# Substitutions in an antibody Fv against an integration host factor-like protein

The target is Integration host factor-like helix-two turn-helix domain-containing protein.

Target sequence: MSPAANSPTKHTAAPERSLNQRMDALQKANVIRTRRAQLKRDLKAGRVSIHQLLLEPPEFLETAKVFDMLLAVPKYGRVKANKILQTCRISPSKTIGGLSDRQRAELVGMLRK

Starting Fv, numbered sequentially along each chain: VH: QVQLQESGPGLVKPSETLSLTCTVSGFSVSFATLHWVRQAPGKGLEWLGVIYKGGITDYNTPFTSRLTISVDTSKNQFSLKLSSVTAADTAVYYCARSKRHIIDHWGQGTLVTVSS VL: EIVLTQSPDFQSVTPKEKVTITCRASQSVSNSLHWYQQKPDQSPKLLIKHANQLMSGIPSRFSGSGSGTDFTLTINSLEAEDAATYYCQQSLSFPYTFGQGTKLEIK

Computed backbone of the complex, before any changes:
């Protein structure tokens, strides 16, 4: 079911290349969302350690916020996660891929305590 | 043209320290995630530990008190020290590199025998 | 730690036949399951990453499938050079663990 099937002239509504590009982007976004959701479940279950993910993040985590991933770990609530980031001087909006080497090391050091 | 090569003594006495070096080429140890894995004769593969850029390590639980993995950036090498060895530590030892959690390159392996 | 159990431990196979090796994880590893080939006196060689992604340079007769806890490596017309031991390995969490191995021999 396609909501934009209005375009009974789907072929004429947009260039085929442009439509294929949009569908490809949606598929990639869905894969990323699905893999992040599974990873958060693994963090919650203790199957994966947050410090290991920070040290070698998979590609699908590069644009994920550090704060959001911390909240997936059972022992970190919003207050504790904010305090950890504040201590490391990391913005709450910082992404995992955007961490400098020094920020990554400091954060991991805090989390392994 | 990524290469890893293990080196070190092939014979170690019980209770002593097993010490191996991995010399790498085609990449810098400073920016790599590097592992040690071993294989007892006729047995399967056992992961020992990893060292990340920046020097952070994670060790397999049975080895946490005996294993040290370290890096020498000036020689483009990383090393394994395993203390208090017994015959159970006799194995082929491999160094390896991973990217995004995939071990994609292995050294040739070196046999270390623990014997009196 | 996550235990990987392979089946069978050993198989003697006629050339050109299809070979199936299974790997069962003690808990879900999602798609973080990889397959290695190890020939006698050689180091392991990565064949398939992420359950089903064939590495460059690996013959197309090799394929992988599965997710979660149940995984399969298939060799779809065995060649003589495929005689080796095959290992599955999970990288979801440390310690990385390997299956016990499946040794394939040619009849």
């Amino acid at each position: 079911m396609s909501p934009a099937a209005n375009s009974p002239t789907k072929h004429t509504a947009a260039p085929e290349r442009s439509l294929n590009q949009r569908m490809d982007a949606l598929q990639k976004a869905n894969v990323i969302r699905t893999r992040r959701a599974q990873l958060k479940r693994d963090l919650k279950a203790g199957r994966v350690s947050i410090h290991q993910l920070l040290l070698e993040p998979p590609e699908f985590l590069e644009t994920a916020k550090v704060f959001d991933m911390l909240l997936a770990v059972p022992k970190y609530g919003r207050v504790k996660a904010n305090k950890i980031l504040q201590t490391c001087r990391i913005s709450p909006s910082k992404t995992i891929g955007g961490l400098s080497d020094r920020q990554r090391a400091e954060l991991v050091g805090m989390l392994r305590k | 043209q990524v290469q890893l090569q293990e080196s070190g003594p092939g014979l170690v006495k019980p209770s002593e320290t097993l010490s191996l070096t991995c010399t790498v080429s085609g990449f810098s140890v400073s920016f790599a995630t590097l592992h040690w894995v071993r294989q007892a004769p006729g047995k399967g593969l056992e992961w020992l530990g990893v060292i990340y850029k920046g020097g952070i390590t994670d060790y397999n639980t049975p080895f946490t008190s005996r294993l040290t993995i370290s890096v020498d950036t000036s020689k483009n090498q990383f090393s394994l020290k395993l203390s208090s060895v017994t015959a159970a530590d006799t194995a082929v030892y491999y160094c390896a590199r991973s990217k995004r959690h995939i071990i994609d390159h292995w050294g040739q392996g070196t046999l270390v025998t623990v014997s009196s | 730690e996550i235990v990987l159990t392979q089946s069978p431990d050993f198989q003697s196979v006629t050339p050109k036949e299809k070979v199936t090796i299974t790997c069962r994880a003690s808990q879900s590893v999602s798609n973080s399951l990889h397959w290695y080939q190890q020939k006698p006196d050689q180091s392991p060689k990565l064949l398939i990453k992420h359950a089903n992604q064939l590495m460059s340079g690996i013959p197309s007769r090799f394929s992988g499938s599965g997710s979660g806890t149940d995984f399969t490596l298939t060799i779809n017309s065995l060649e003589a050079e495929d005689a080796a031991t095959y290992y599955c390995q999970q990288s979801l969490s440390f310690p990385y663990t390997f299956g016990q191995g499946t040794k394939l021999e040619i009849k």

Every structure here is predicted, and every verdict on binding is computed from those structures rather than measured.

## Heavy H101R

Heavy H101, in CDR-H3, rests against target E56 and hydrogen-bonds to its backbone. What does the longer arginine do here?

Prediction: The effect is strongly positive, and this variant becomes the incumbent, the design that later substitutions build on. Heavy R101 hydrogen-bonds to the backbone of target Q52, bonds to E56 through its own backbone, and lies along E56, P57 and P58. That reach probably outweighs the bonds that heavy T57 and D58 lose to target R112.

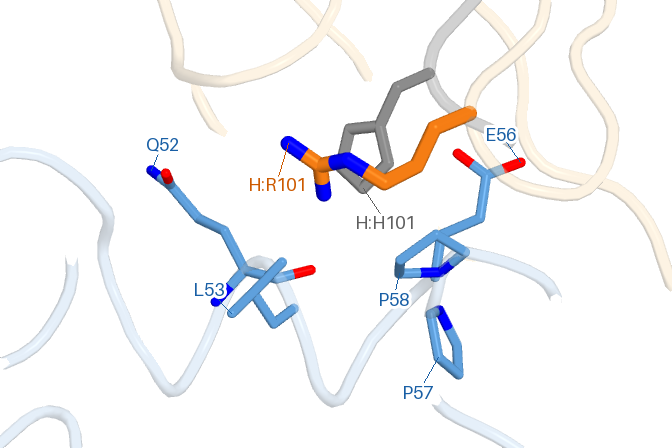
Heavy H101R, with the old side chain gray, the new one orange, and target Q52, L53, E56, P57 and P58 blue. Only one of the repeated predictions is pictured each time, with dashes for its possible hydrogen bonds; only those that persist from model to model count as bonds in the text.

## Heavy K53H+D58T

In CDR-H2, heavy K53 forms a salt bridge with target D101, while heavy D58 touches target Q52. What follows from replacing both charged residues?

Prediction: A large negative effect leaves the incumbent in place. Heavy T58 hydrogen-bonds to target Q52, but heavy H53 hardly reaches target D101. The missing salt bridge is a plausible cause, though this pair cannot separate the substitutions.

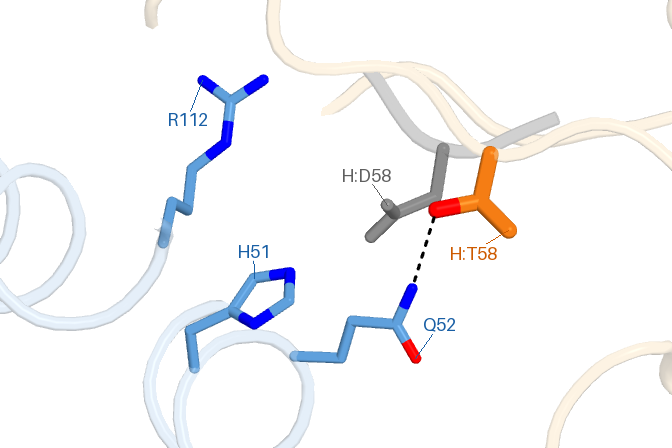
Heavy D58T beside target H51, Q52 and R112.

## Heavy Y52H

The ring of heavy Y52, in CDR-H2, lies against target L55 and E56. How does a smaller ring compare?

Prediction: The effect is neutral, so tyrosine stays. Histidine gives up target E56 but still meets L55, which may be the contact that matters more.

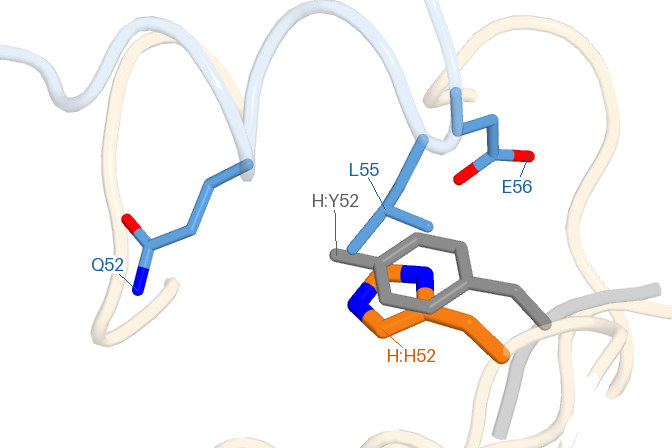
Heavy Y52H with target Q52, L55 and E56.

## Heavy R100Y

Heavy R100, in CDR-H3, makes a salt bridge with target E62, touches E59 and bonds to E56 through its own backbone. What happens when a ring replaces the charge?

Prediction: The effect is positive, giving a new incumbent. Tyrosine keeps the backbone bond and covers target P58, E59 and E62, while light S30 and L92 gain contacts with target D42. Broader packing seems to more than repay the salt bridge.

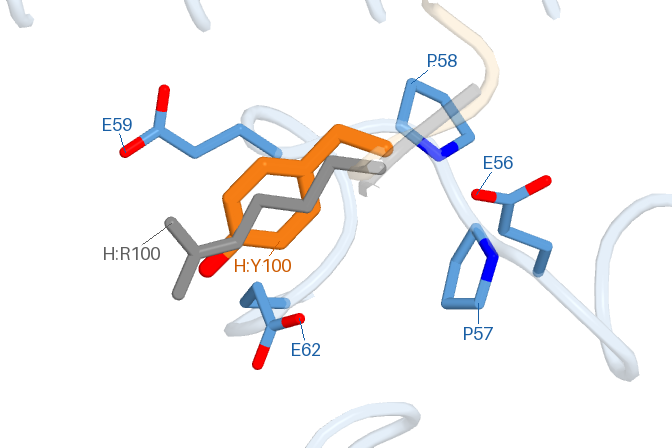
Heavy R100Y near target E56, P57, P58, E59 and E62.

## Heavy K53H

Heavy K53 still pairs its charge with target D101. What does histidine do without an accompanying substitution?

Prediction: On its own it has a negative effect, and lysine is retained. Histidine hydrogen-bonds to target D101, but it is mostly uncharged at neutral pH and so probably makes a poorer partner for a carboxylate.

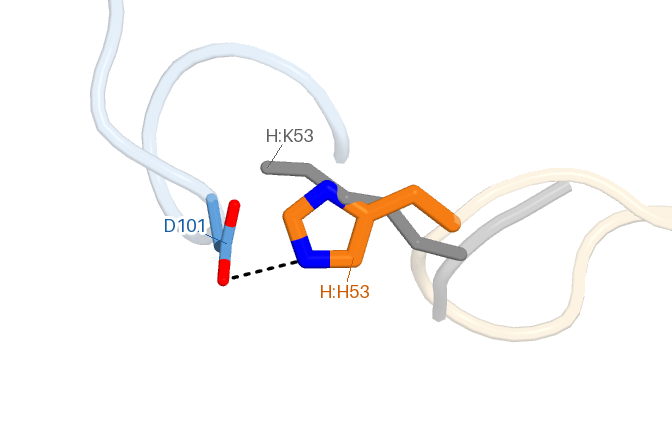
Heavy K53H opposite target D101.

## Light Q53E+F94T

Light Q53, in CDR-L2, only grazes target R35, and light F94, in CDR-L3, leans on target Q52. How do an acid and a small polar residue fare?

Prediction: Together they have a positive effect, and both join the incumbent. Light E53 forms a salt bridge with target R35. Light T94 hydrogen-bonds to target Q52 through both side chain and backbone, and light S93 bonds to it too. Elsewhere, heavy R101 gains a bond to the backbone of target E56, and light S28 meets target R47. Each substitution appears to complement its partner, but neither can be credited alone.

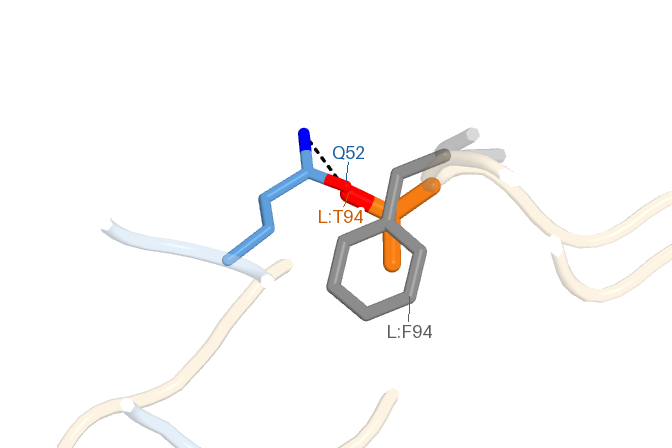
Light F94T next to target Q52.

## Light L92N

Light L92, in CDR-L3, sits against target D42 and V48. Does a polar side chain of similar size suit this spot?

Prediction: The effect is negative, so leucine remains. Asparagine makes only glancing contact with target R47 and V48, while light S28 loses target R47 and light S30 loses target Q38. Leucine's nonpolar bulk may help seat the neighboring CDR-L1 as well.

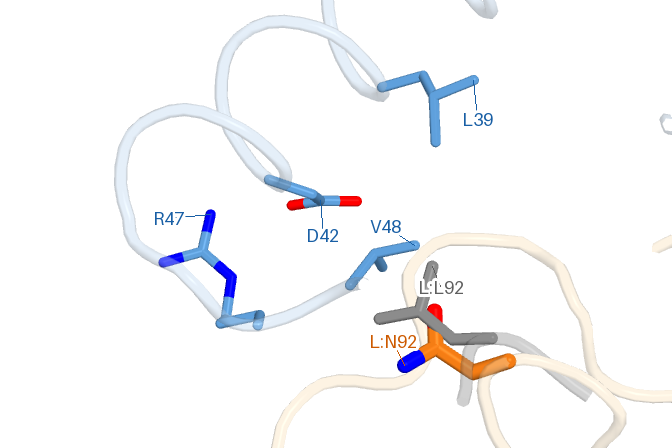
Light L92N among target L39, D42, R47 and V48.

## Heavy Y100F

Besides covering target P58, E59 and E62, heavy Y100 hydrogen-bonds to E62. What comes of removing its hydroxyl?

Prediction: Little changes, and the incumbent keeps tyrosine. Phenylalanine loses that hydrogen bond but preserves the packing and the backbone bond to target E56, suggesting that the ring matters more than the hydroxyl.

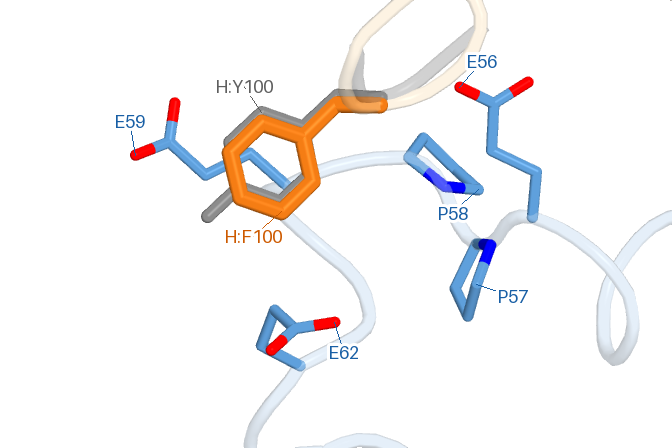
Heavy Y100F with target E56, P57, P58, E59 and E62.

## Light S30Y

Light S30, in CDR-L1, nestles against target Q38 and hydrogen-bonds to both Q38 and D42. What if its hydroxyl is carried on a large ring?

Prediction: The effect is strongly negative, and the variant is dropped. Tyrosine touches target Q38 and D42 and bonds to D42 and R47, yet light S28, H50 and L92 lose their respective contacts with target R47, R35 and D42. The ring probably makes room for itself at its neighbors' expense.

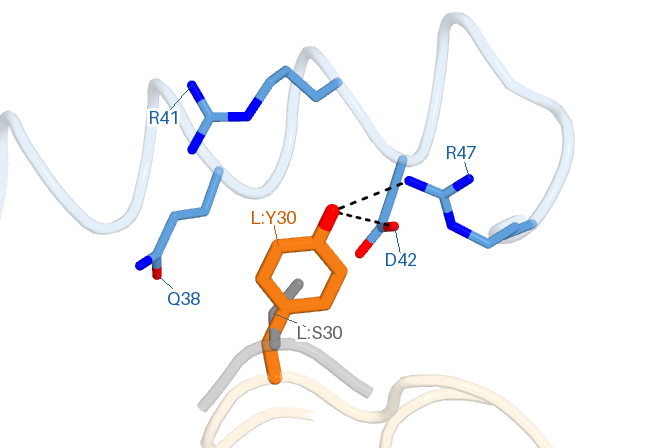
Light S30Y beside target Q38, R41, D42 and R47.

## Heavy Y52F+S98T

Heavy Y52 contacts target L55 and E56, and heavy S98, in CDR-H3, hydrogen-bonds to that same glutamate. Do two conservative substitutions shift the balance?

Prediction: The pair is neutral and is not carried forward. Both new residues reproduce the old contacts, which may explain the tolerance, although heavy K99 loses its backbone bond to target E56 and heavy R101 leaves target L53.

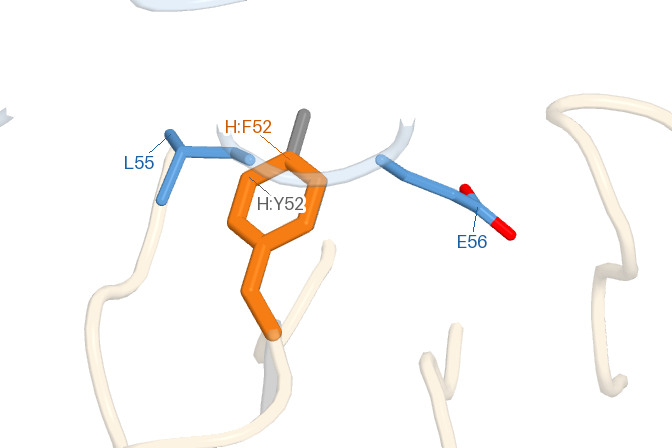
Heavy Y52F near target L55 and E56.

## Light N31D

Light N31, in CDR-L1, lies against target R35. What does a negative charge do at this position?

Prediction: There is no appreciable effect, and asparagine stays. Aspartate does form a salt bridge with target R35, so the contacts leave the result unexplained. Perhaps a second acid adds little when light E53 already pairs with that arginine.

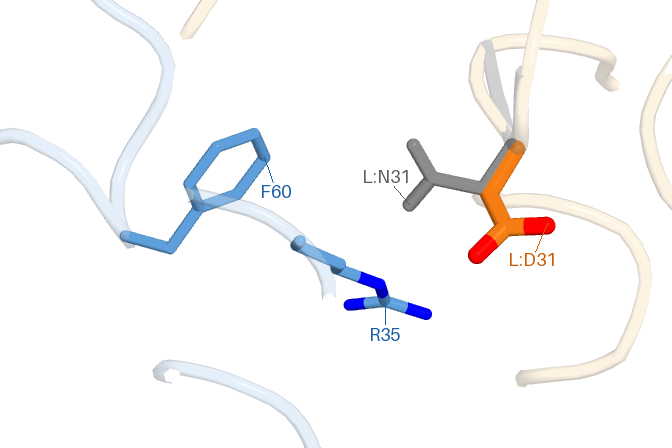
Light N31D with target R35 and F60.

## Heavy I56V

Heavy I56, in CDR-H2, makes a nonpolar contact with target L55. Does trimming it by one carbon matter?

Prediction: The variant comes out level with the incumbent, which stands. Valine still reaches target L55, so the extra carbon appears dispensable.

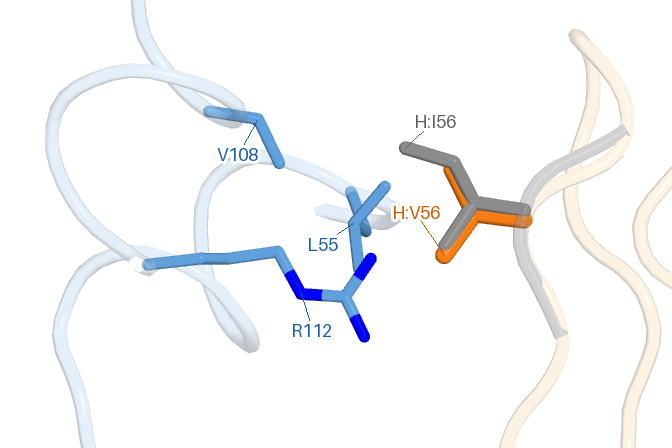
Heavy I56V alongside target L55, V108 and R112.

## Heavy K99G

Heavy K99, in CDR-H3, uses its backbone to hydrogen-bond to target E56. What happens without its side chain?

Prediction: The effect is neutral, and lysine is kept. Glycine only brushes target E56, light S30 loses target Q38, and light S93 picks up target V48. The lysine side chain seems to contribute little directly, though it is unclear why the lost bonds cost so little.

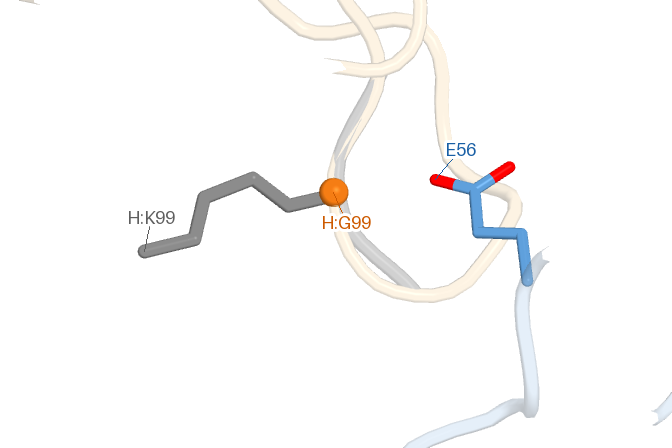
Heavy K99G next to target E56.

## Light S28K

Light S28, in CDR-L1, touches target R47. How does lysine fare beside that arginine?

Prediction: Neither a positive nor a negative effect emerges, so serine remains. Lysine keeps the contact while bringing a like charge close to target R47. Its flexibility and the surrounding water may soften the repulsion.

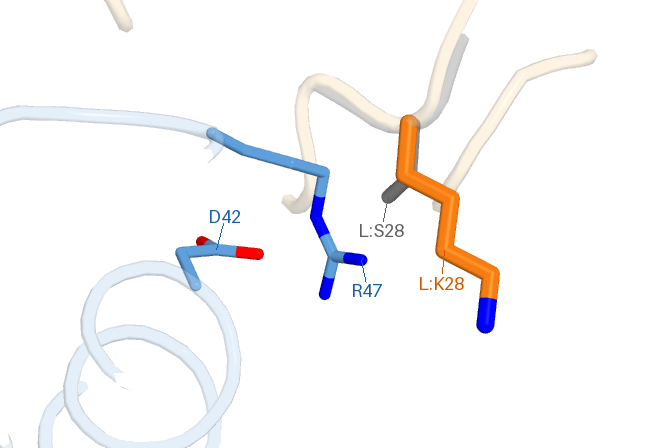
Light S28K near target D42 and R47.

## Heavy K53Y + light T94Y

Heavy K53 has its salt bridge with target D101, and light T94 its hydrogen bonds with target Q52. What does tyrosine offer in both places?

Prediction: The effect is negative by a wide margin, and the incumbent holds. The rings rest on the same partners without those polar bonds. Light S93 also loses its bond to target Q52, although heavy D58 gains one. Trading matched polar groups for bulk is the likely problem, with each substitution's share unknown.

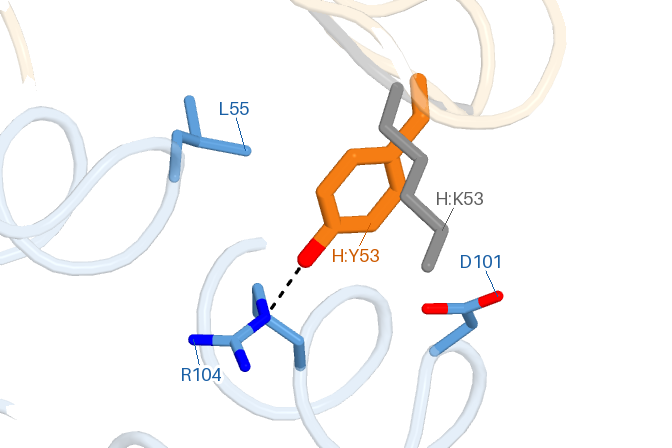
Heavy K53Y with target L55, D101 and R104.

## Heavy R101F

Heavy R101 bonds to the backbones of target Q52 and E56 and stretches across L53, E56, P57 and P58. Can an aromatic ring fill this role?

Prediction: A large negative effect keeps arginine in the incumbent. Phenylalanine touches target Q52, L53 and E56 and retains its own backbone bond to E56, but it misses the prolines and its ring cannot donate hydrogen bonds to the target backbone. Those losses probably dominate, even though heavy D58 regains its salt bridge with target R112.

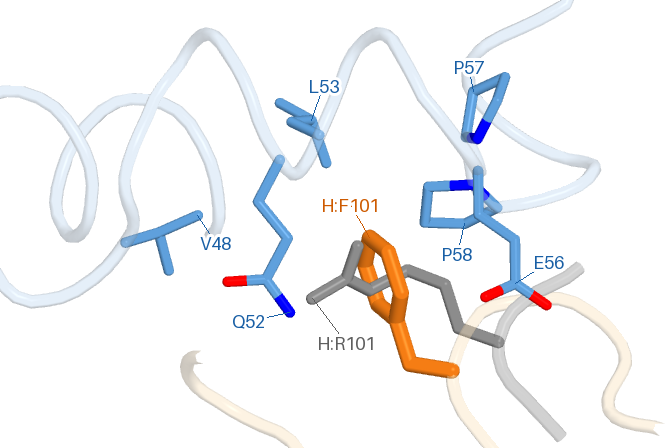
Heavy R101F among target V48, Q52, L53, E56, P57 and P58.

## Light S30R+L92V

Light S30 hydrogen-bonds to target Q38 and D42, and light L92 presses on target D42 and V48. What results from a long, charged residue at the first position and a shorter one at the second?

Prediction: The combined effect is negative, and neither is adopted. Arginine forms a salt bridge with target D42 and touches Q38 and L39, but valine scarcely reaches V48. Heavy R101, light S28 and light S93 also lose contacts. The new charge pair apparently cannot offset a looser fit, for which either substitution could be responsible.

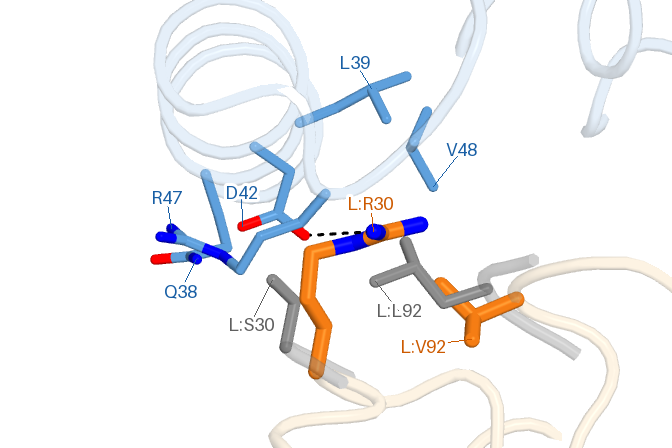
Light S30R+L92V beside target Q38, L39, D42, R47 and V48.

## The final design and what the target wants

The best design overall carries heavy R100Y+H101R and light Q53E+F94T. Their predicted effect relative to the start is strongly positive, and the interface is modelled with confidence.

Final Fv: VH: QVQLQESGPGLVKPSETLSLTCTVSGFSVSFATLHWVRQAPGKGLEWLGVIYKGGITDYNTPFTSRLTISVDTSKNQFSLKLSSVTAADTAVYYCARSKYRIIDHWGQGTLVTVSS VL: EIVLTQSPDFQSVTPKEKVTITCRASQSVSNSLHWYQQKPDQSPKLLIKHANELMSGIPSRFSGSGSGTDFTLTINSLEAEDAATYYCQQSLSTPYTFGQGTKLEIK

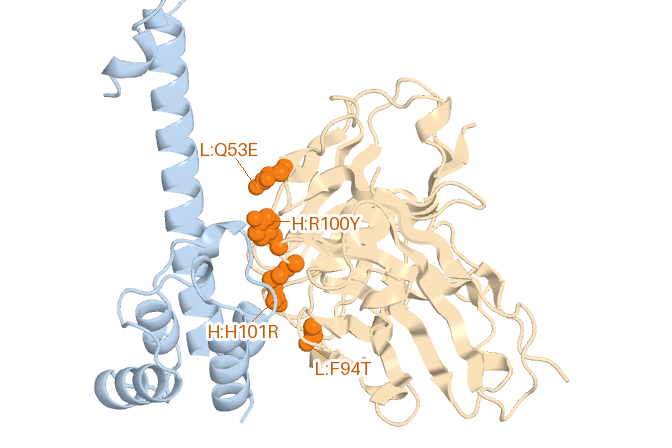
The whole final complex, with the target pale blue, the binder pale orange and the side chains that differ from the start as orange spheres.

The predictions favor a CDR-H3 fitted to the target stretch from Q52 to E62. Heavy 101 does best as arginine, which can bond to the target backbone while lying across P57 and P58, and heavy 100 as an aromatic ring, with or without a hydroxyl. In CDR-H2, they favor lysine at heavy 53, opposite target D101.

On the light chain, they favor a small hydrogen-bonding serine at 30, facing target Q38 and D42, and leucine at light 92, against target D42 and V48. Glutamate at light 53 and threonine at light 94 are favored as a pair, engaging target R35 and Q52.

Heavy 52, 56, 98 and 99 and light 28 and 31 tolerate the substitutions tried without benefiting. The predictions argue against bulk at light 30, a polar replacement for light L92, removing the charge of heavy K53, and exchanging heavy R101 for a ring. A new salt bridge or hydrogen bond does not by itself improve predicted binding, so weigh each against the contacts lost around it.